A helical minibinder against competence protein ComEA

The surface we are covering is a patch of helices and loops, rich in lysine and arginine, with small and nonpolar residues between the charges. It belongs to competence protein ComEA from unclassified Gammaproteobacteria, and our sequence may be just one domain of that protein. A 78-residue minibinder lays its first helix across the patch.

The target: MQVADNSMSGSDQTAMESAKVNVNKATVKELMKVKGMSAAKARAMVAYRKKHGDFKSLDDMKNVKGFKKMTDEQMKEMQDQLTVE

The starting binder: SSNLTGRERRALKIILNALNLMRIDAEIDISFSKAYRRAARREGNEADRRIHQSMVRTFKRKLRTVLAQMRRVRRMLA

Backbone model:
Amino acid sequence: MQVADNSMSGSDQTAMESAKVNVNKATVKELMKVKGMSAAKARAMVAYRKKHGDFKSLDDMKNVKGFKKMTDEQMKEMQDQLTVE
Amino acid sequence: SSNLTGRERRALKIILNALNLMRIDAEIDISFSKAYRRAARREGNEADRRIHQSMVRTFKRKLRTVLAQMRRVRRMLA
């Protein structure tokens, strides 16, 4: 008889930690888990997609209120934690 | 300027980056507070309008402070 149930729980939690946050599906709370994503920026992201439709690529983030003033380095660091799909 | 060590220059750039993110947050907060104030005005909710007007003033004051700090740091790095 094989006992397989106990090892699955820990593995599932570890695998989930590496997943990127989807900008088109995430709530404000989920976006705030991203380093550099303040409550203000998360609200701006959600407001943008409600008004303009889904992000087609992460480059669209430059059109979010206030985000044009982010440096390329700050933007890249944030984008590395995000996905559109 | 020419008086800064490499370590000091790197530290000031880190501070400037943090200030830039705070600047962006303040600008976003001002924009949203203004939108909430407009909605309260349309609904005739004077109590909420006054709260949101107070928030606009608070975030504008924060923005002024952050911009002044950014100017100081930029001058030190020049």
């Amino acid at each position: 008889m094989q006992v397989a149930d106990n090892s699955m729980s820990g593995s599932d939690q570890t695998a989930m930690e590496s997943a990127k946050v989807n900008v088109n599906k995430a709530t404000v709370k989920e976006l705030m888990k991203v380093k550099g994503m303040s409550a203000a920026k998360a609200r701006a992201m959600v407001a943008y997609r409600k008004k303009h439709g889904d992000f087609k690529s992460l480059d669209d983030m430059k059109n979010v209120k206030g985000f044009k003033k982010m440096t390329d380095e700050q933007m890249k660091e944030m984008q590395d934690q995000l996905t559109v799909e | 300027s020419s008086n800064l060590t490499g370590r000091e220059r790197r530290a000031l750039k880190i501070i400037l980056n943090a200030l830039n993110l705070m600047r962006i947050d303040a600008e976003i907060d001002i924009s949203f507070s203004k939108a909430y104030r407009r909605a309260a005005r349309r609904e005739g909710n004077e109590a909420d309008r006054r709260i949101h007007q107070s928030m606009v003033r608070t975030f504008k004051r924060k923005l002024r402070t952050v911009l002044a700090q950014m100017r100081r740091v930029r001058r030190m790095l020049a």

Every structure and binding effect here is a prediction, not a measurement. Each candidate makes one swap in the template, meaning the best binder so far.

We begin with His52Tyr, in the binder's second helix, where histidine has no steady contact with the target. This candidate likely binds far more loosely than the template. It gets no reliable placement on the target, which the contacts do not explain.

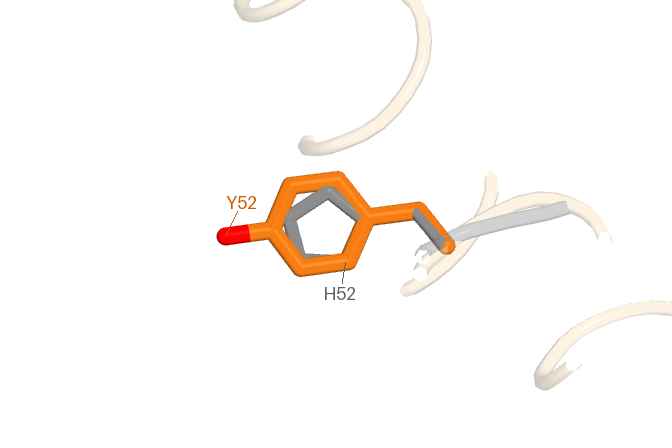
His52Tyr on the template's pose, with no target residue near enough to draw; close-ups show old side chains gray, new ones orange and target residues blue. In every panel, a dashed line is a polar contact in that particular model; the description keeps to bonds found in a majority of the models.

All the swaps that follow sit in the first helix. In Glu27Asp, the original glutamate rests against the target's Lys69 and forms a salt bridge with it. Compared with the template, the swap produces tighter predicted binding. Aspartate keeps the bridge without the packing, and the binder's Arg23 no longer holds its positive charge near Lys69. A shorter acid may pair more neatly here. Asp27 joins the template.

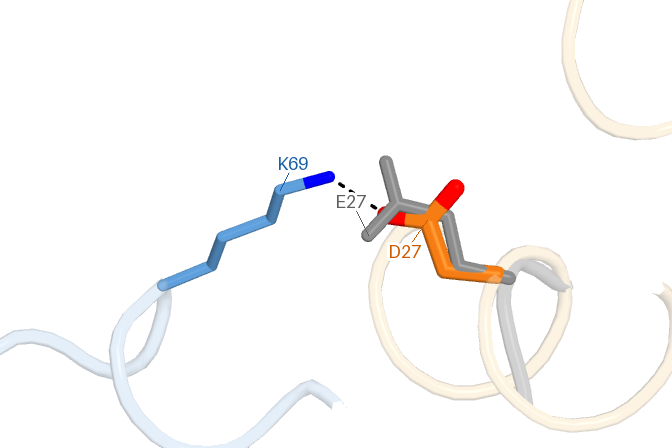
Glu27Asp beside the target's Lys69.

Next is Asn17Ser, where asparagine has a backbone hydrogen bond to the target's Gln74. The computed effect on binding is favorable. Serine keeps that bond and adds another to Gln74, which probably accounts for the gain, even though Arg23's charge returns near Lys69. We carry Ser17 forward.

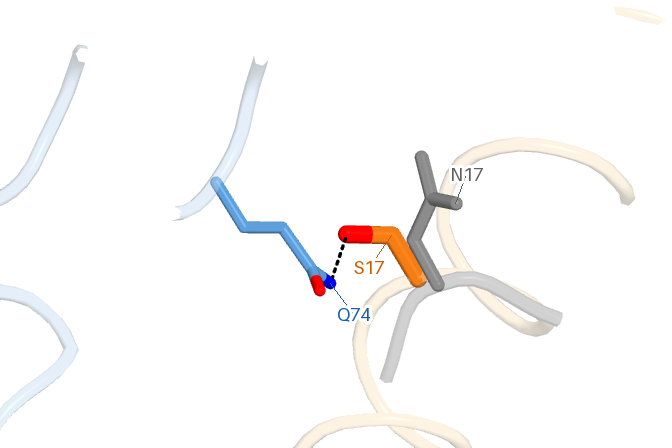
Asn17Ser beside the target's Gln74.

Phe32Trp enlarges a ring that lies against the target's Arg43, Ala44 and Ala47. Predicted affinity falls steeply. No dependable complex emerges, perhaps because this helical surface accommodates a phenyl ring better than a bulkier one with a polar nitrogen.

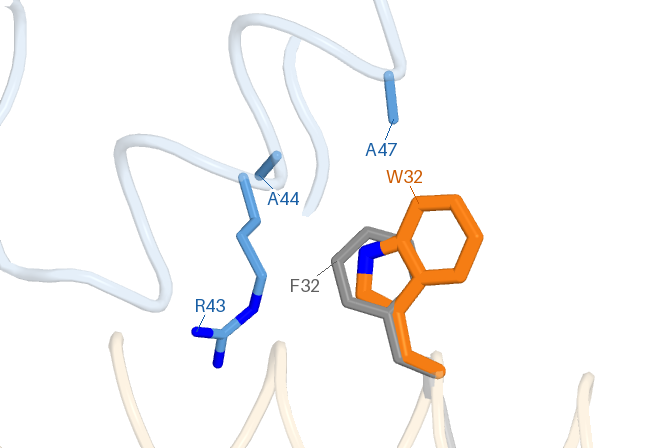
Phe32Trp on the template's pose, with the target's Arg43, Ala44 and Ala47.

Asp29Asn changes an aspartate that, in the current template, forms a salt bridge with the target's Arg43. In the prediction, it performs far worse. Its position on the target becomes uncertain. Asparagine has nearly the same shape but no charge, so the lost attraction is a likely cause.

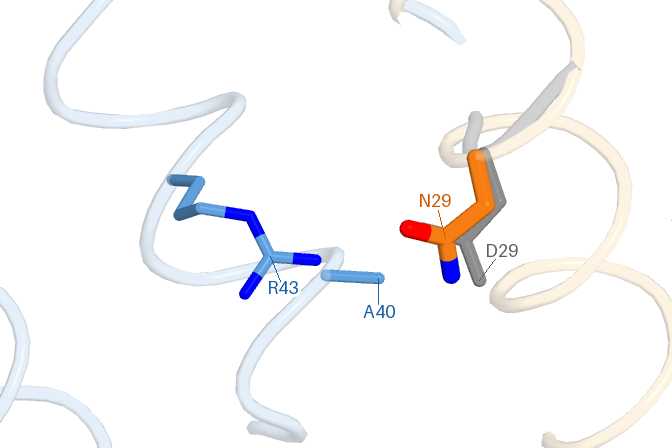
Asp29Asn on the template's pose, with the target's Ala40 and Arg43.

Ser17Thr adds a methyl group to the serine that hydrogen-bonds to the target's Gln74. Binding is likely much looser, and the candidate finds no convincing fit. Threonine still has a hydroxyl, but its branch may crowd the contact or strain the helix.

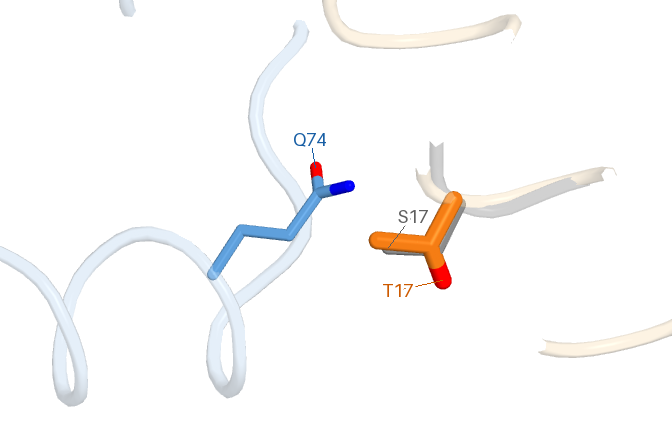
Ser17Thr on the template's pose, with the target's Gln74.

With Ser31Gln, we lengthen a small residue that touches Lys65 in a target loop. The swap produces far weaker modelled binding than the template. The complex is too uncertain to read, and the old contact offers no clear reason.

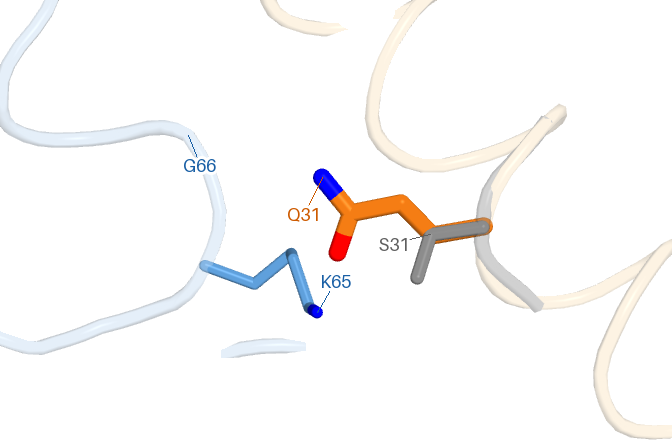
Ser31Gln on the template's pose, with the target's Lys65 and Gly66.

Now consider Asp25Gly. This aspartate hydrogen-bonds to the target's Ser38, leans on Ala40 and forms a salt bridge with Lys41. The predicted effect is strongly unfavorable, leaving no trustworthy arrangement of the two proteins. Glycine has no side chain to make those contacts, and may also loosen the helix.

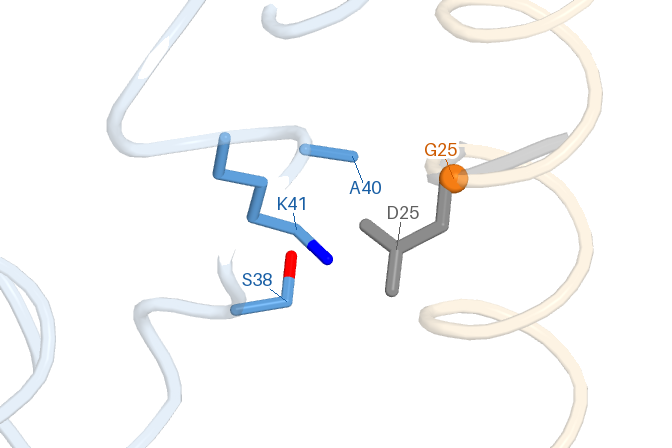
Asp25Gly on the template's pose, with the target's Ser38, Ala40 and Lys41.

Ile24Glu puts an acid in place of an isoleucine nestled among the target's Lys41, Gly66, Lys69 and Met70. Computed affinity drops sharply, and no reliable binding mode remains. Lysines might seem to invite an acid, but their long carbon stems and the methionine probably make this a nonpolar site.

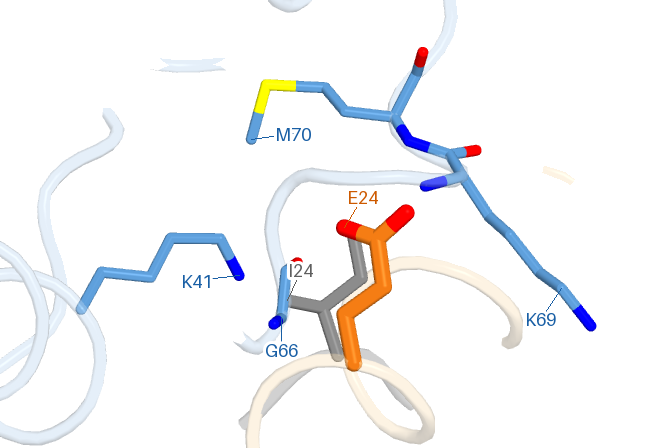
Ile24Glu among the target's Lys41, Gly66, Lys69 and Met70.

Asp29Ser returns to the aspartate paired with the target's Arg43. This candidate is predicted to perform worse than the template. Serine only grazes Ala40, and the salt bridge is gone. Arg23's charge is no longer close to Lys69, but that apparently cannot compensate. Both neutral replacements suggest that position 29 needs its acid.

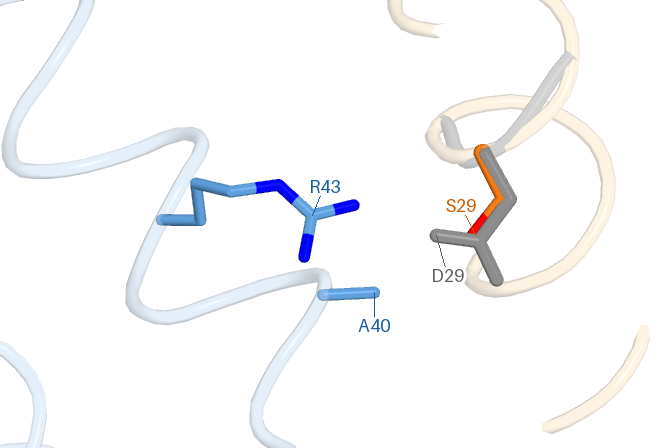
Asp29Ser near the target's Ala40 and Arg43.

Asp27Asn turns the acid that bridges to the target's Lys69 into an amide. The binder is likely far looser than the template, with no well-defined place on the target. Since both glutamate and aspartate make the bridge, charge seems to be the requirement and length the refinement.

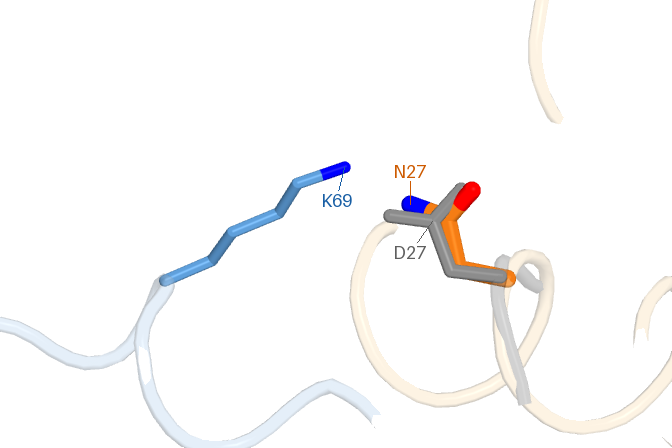
Asp27Asn on the template's pose, with the target's Lys69.

Ser31Thr adds a branch to the serine resting on the target's Lys65. It produces much weaker predicted binding, and the complex cannot be placed with confidence. Threonine suits helices rather poorly, though the contacts do not establish a cause.

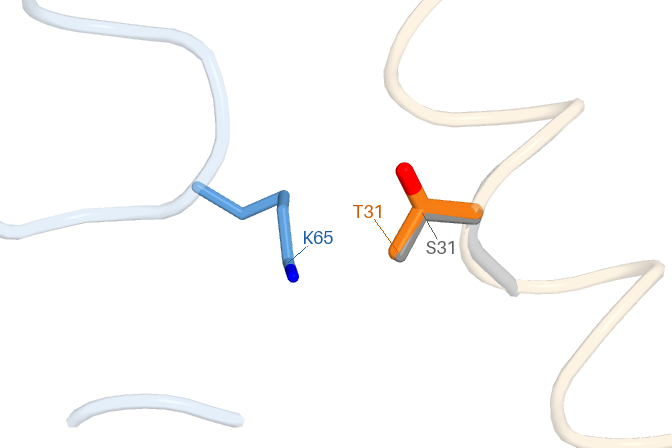
Ser31Thr on the template's pose, with the target's Lys65.

In Leu21Met, the leucine lies against the target's Gln74 and has a backbone hydrogen bond to Lys41. The modelled effect on binding is favorable. Methionine retains both contacts and also packs against Gly36, Lys41 and Met70. Its longer, flexible chain appears to fill space that leucine leaves open. Met21 enters the template.

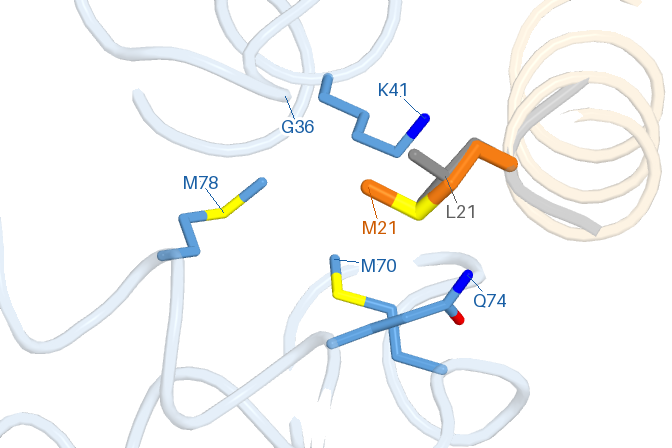
Leu21Met among the target's Gly36, Lys41, Met70, Gln74 and Met78.

Phe32His offers a smaller ring in place of the one covering the target's Arg43, Ala44 and Ala47. Expected affinity falls a long way, and no credible complex forms. Histidine is more polar and may cover the alanines poorly. Alongside tryptophan, this suggests that being aromatic is not enough.

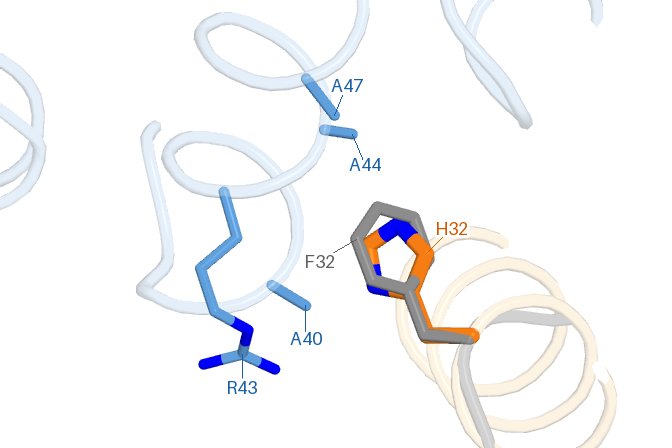
Phe32His on the template's pose, with the target's Ala40, Arg43, Ala44 and Ala47.

Met21Thr shortens the side chain that reaches the target's Gly36, Lys41, Met70 and Gln74. By computation, it performs far worse than the template. Threonine merely brushes Lys41 and Gln74, so the series of threonine, leucine and methionine points to a need for nonpolar reach.

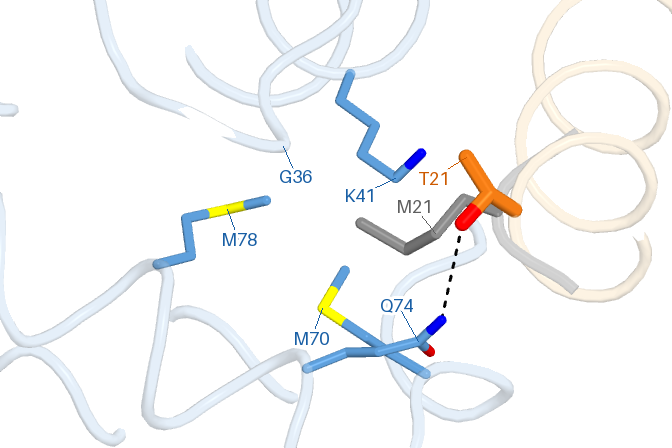
Met21Thr among the target's Gly36, Lys41, Met70, Gln74 and Met78.

Asp25Phe puts a ring where aspartate engages the target's Ser38, Ala40 and Lys41. Binding is likely much looser, and the docking is unreliable. Like glycine, phenylalanine supplies neither the side-chain hydrogen bond nor the charge, and its bulk may add crowding.

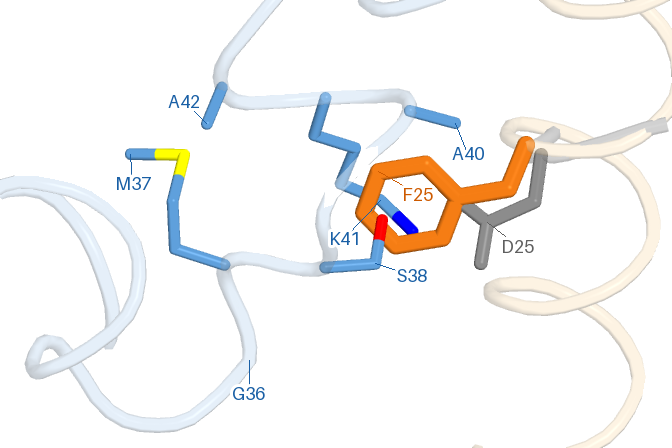
Asp25Phe on the template's pose, with the target's Gly36, Met37, Ser38, Ala40, Lys41 and Ala42.

Ser31Trp brings a large aromatic group to the serine's contact with the target's Lys65. It produces roughly equivalent predicted binding. Tryptophan rests on that same lysine and gains no other partner, and we keep serine. Size alone therefore cannot explain the glutamine and threonine results.

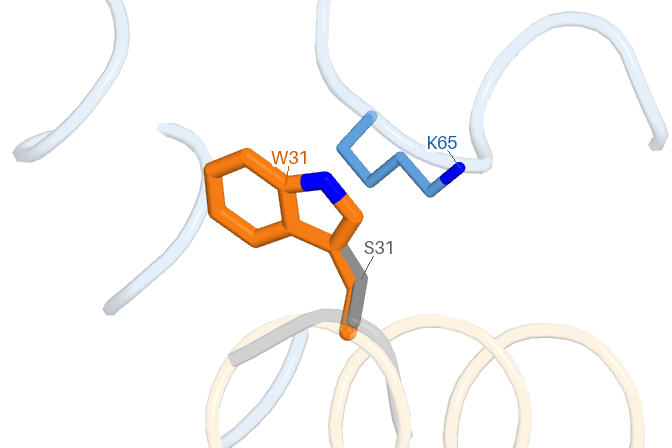
Ser31Trp beside the target's Lys65.

Arg23His replaces an arginine that packs against the target's Lys69 while bringing two positive charges together. The computed effect on binding is essentially nil. Histidine keeps the packing and removes the like-charge pairing, which suggests that the repulsion costs little. The template retains arginine.

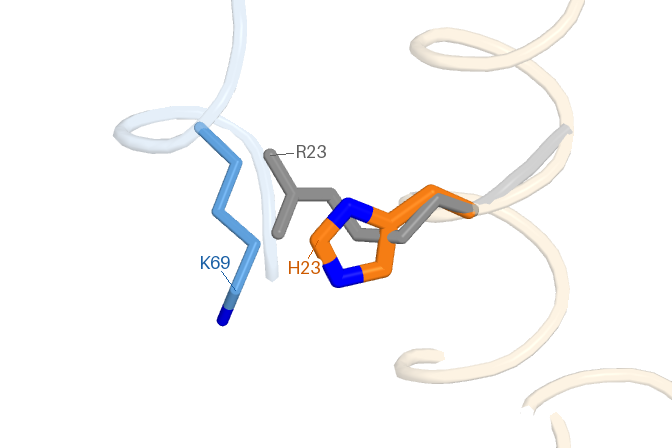
Arg23His beside the target's Lys69.

Ile24His sets a polar ring at the isoleucine's site among the target's Lys41, Gly66, Lys69 and Met70. Predicted affinity plunges, and the binder's placement is doubtful. As with glutamate, a polar group seems a poor substitute for close hydrophobic packing.

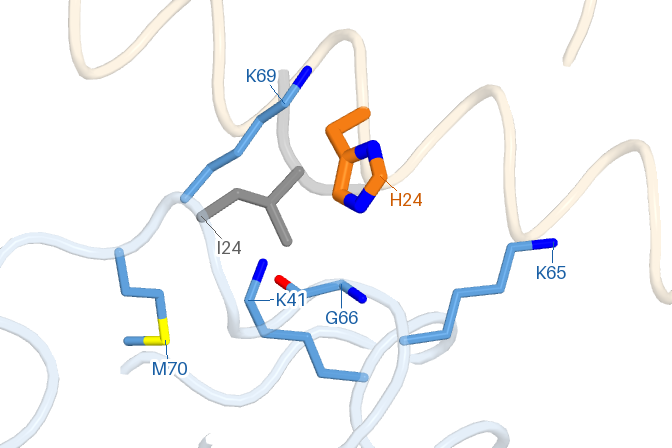
Ile24His among the target's Lys41, Lys65, Gly66, Lys69 and Met70.

The best design overall is thus Asn17Ser/Leu21Met/Glu27Asp. It is predicted to bind far better than the starting binder, and its interface is modelled with confidence.

Its sequence: SSNLTGRERRALKIILSALNMMRIDADIDISFSKAYRRAARREGNEADRRIHQSMVRTFKRKLRTVLAQMRRVRRMLA

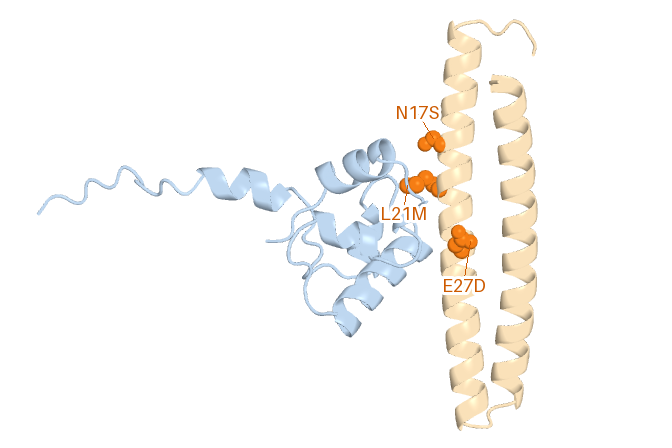
The whole final complex, with the target pale blue, the binder pale orange and side chains that differ from the start as orange spheres.

So what does this target want? The predictions favor one helix with a nonpolar stripe flanked by acids. The stripe consists of the binder's long, flexible Met21, aliphatic Ile24 and Ile28, and the plain phenyl ring of Phe32. The acids, Asp25, Asp27 and Asp29, meet the target's Lys41, Lys69 and Arg43 respectively. At one end, the binder's small, unbranched Ser17 and its Asn20 hydrogen-bond to the target's Gln74, with Asn20 also bonding to the backbone of Lys69. Asn20 and Ile28 go untested, so their case rests on contacts alone.

The predictions argue against neutralizing any of the three acids, putting polar residues at binder positions 21 or 24, using threonine at 17, or exchanging Phe32 for tryptophan or histidine. They allow histidine at 23 and tryptophan at 31 without gain, but disfavor glutamine or threonine at 31 and tyrosine at 52, away from the interface. What they favor is modest adjustment that preserves the charge pairs while adding a hydrogen bond or extending the packing.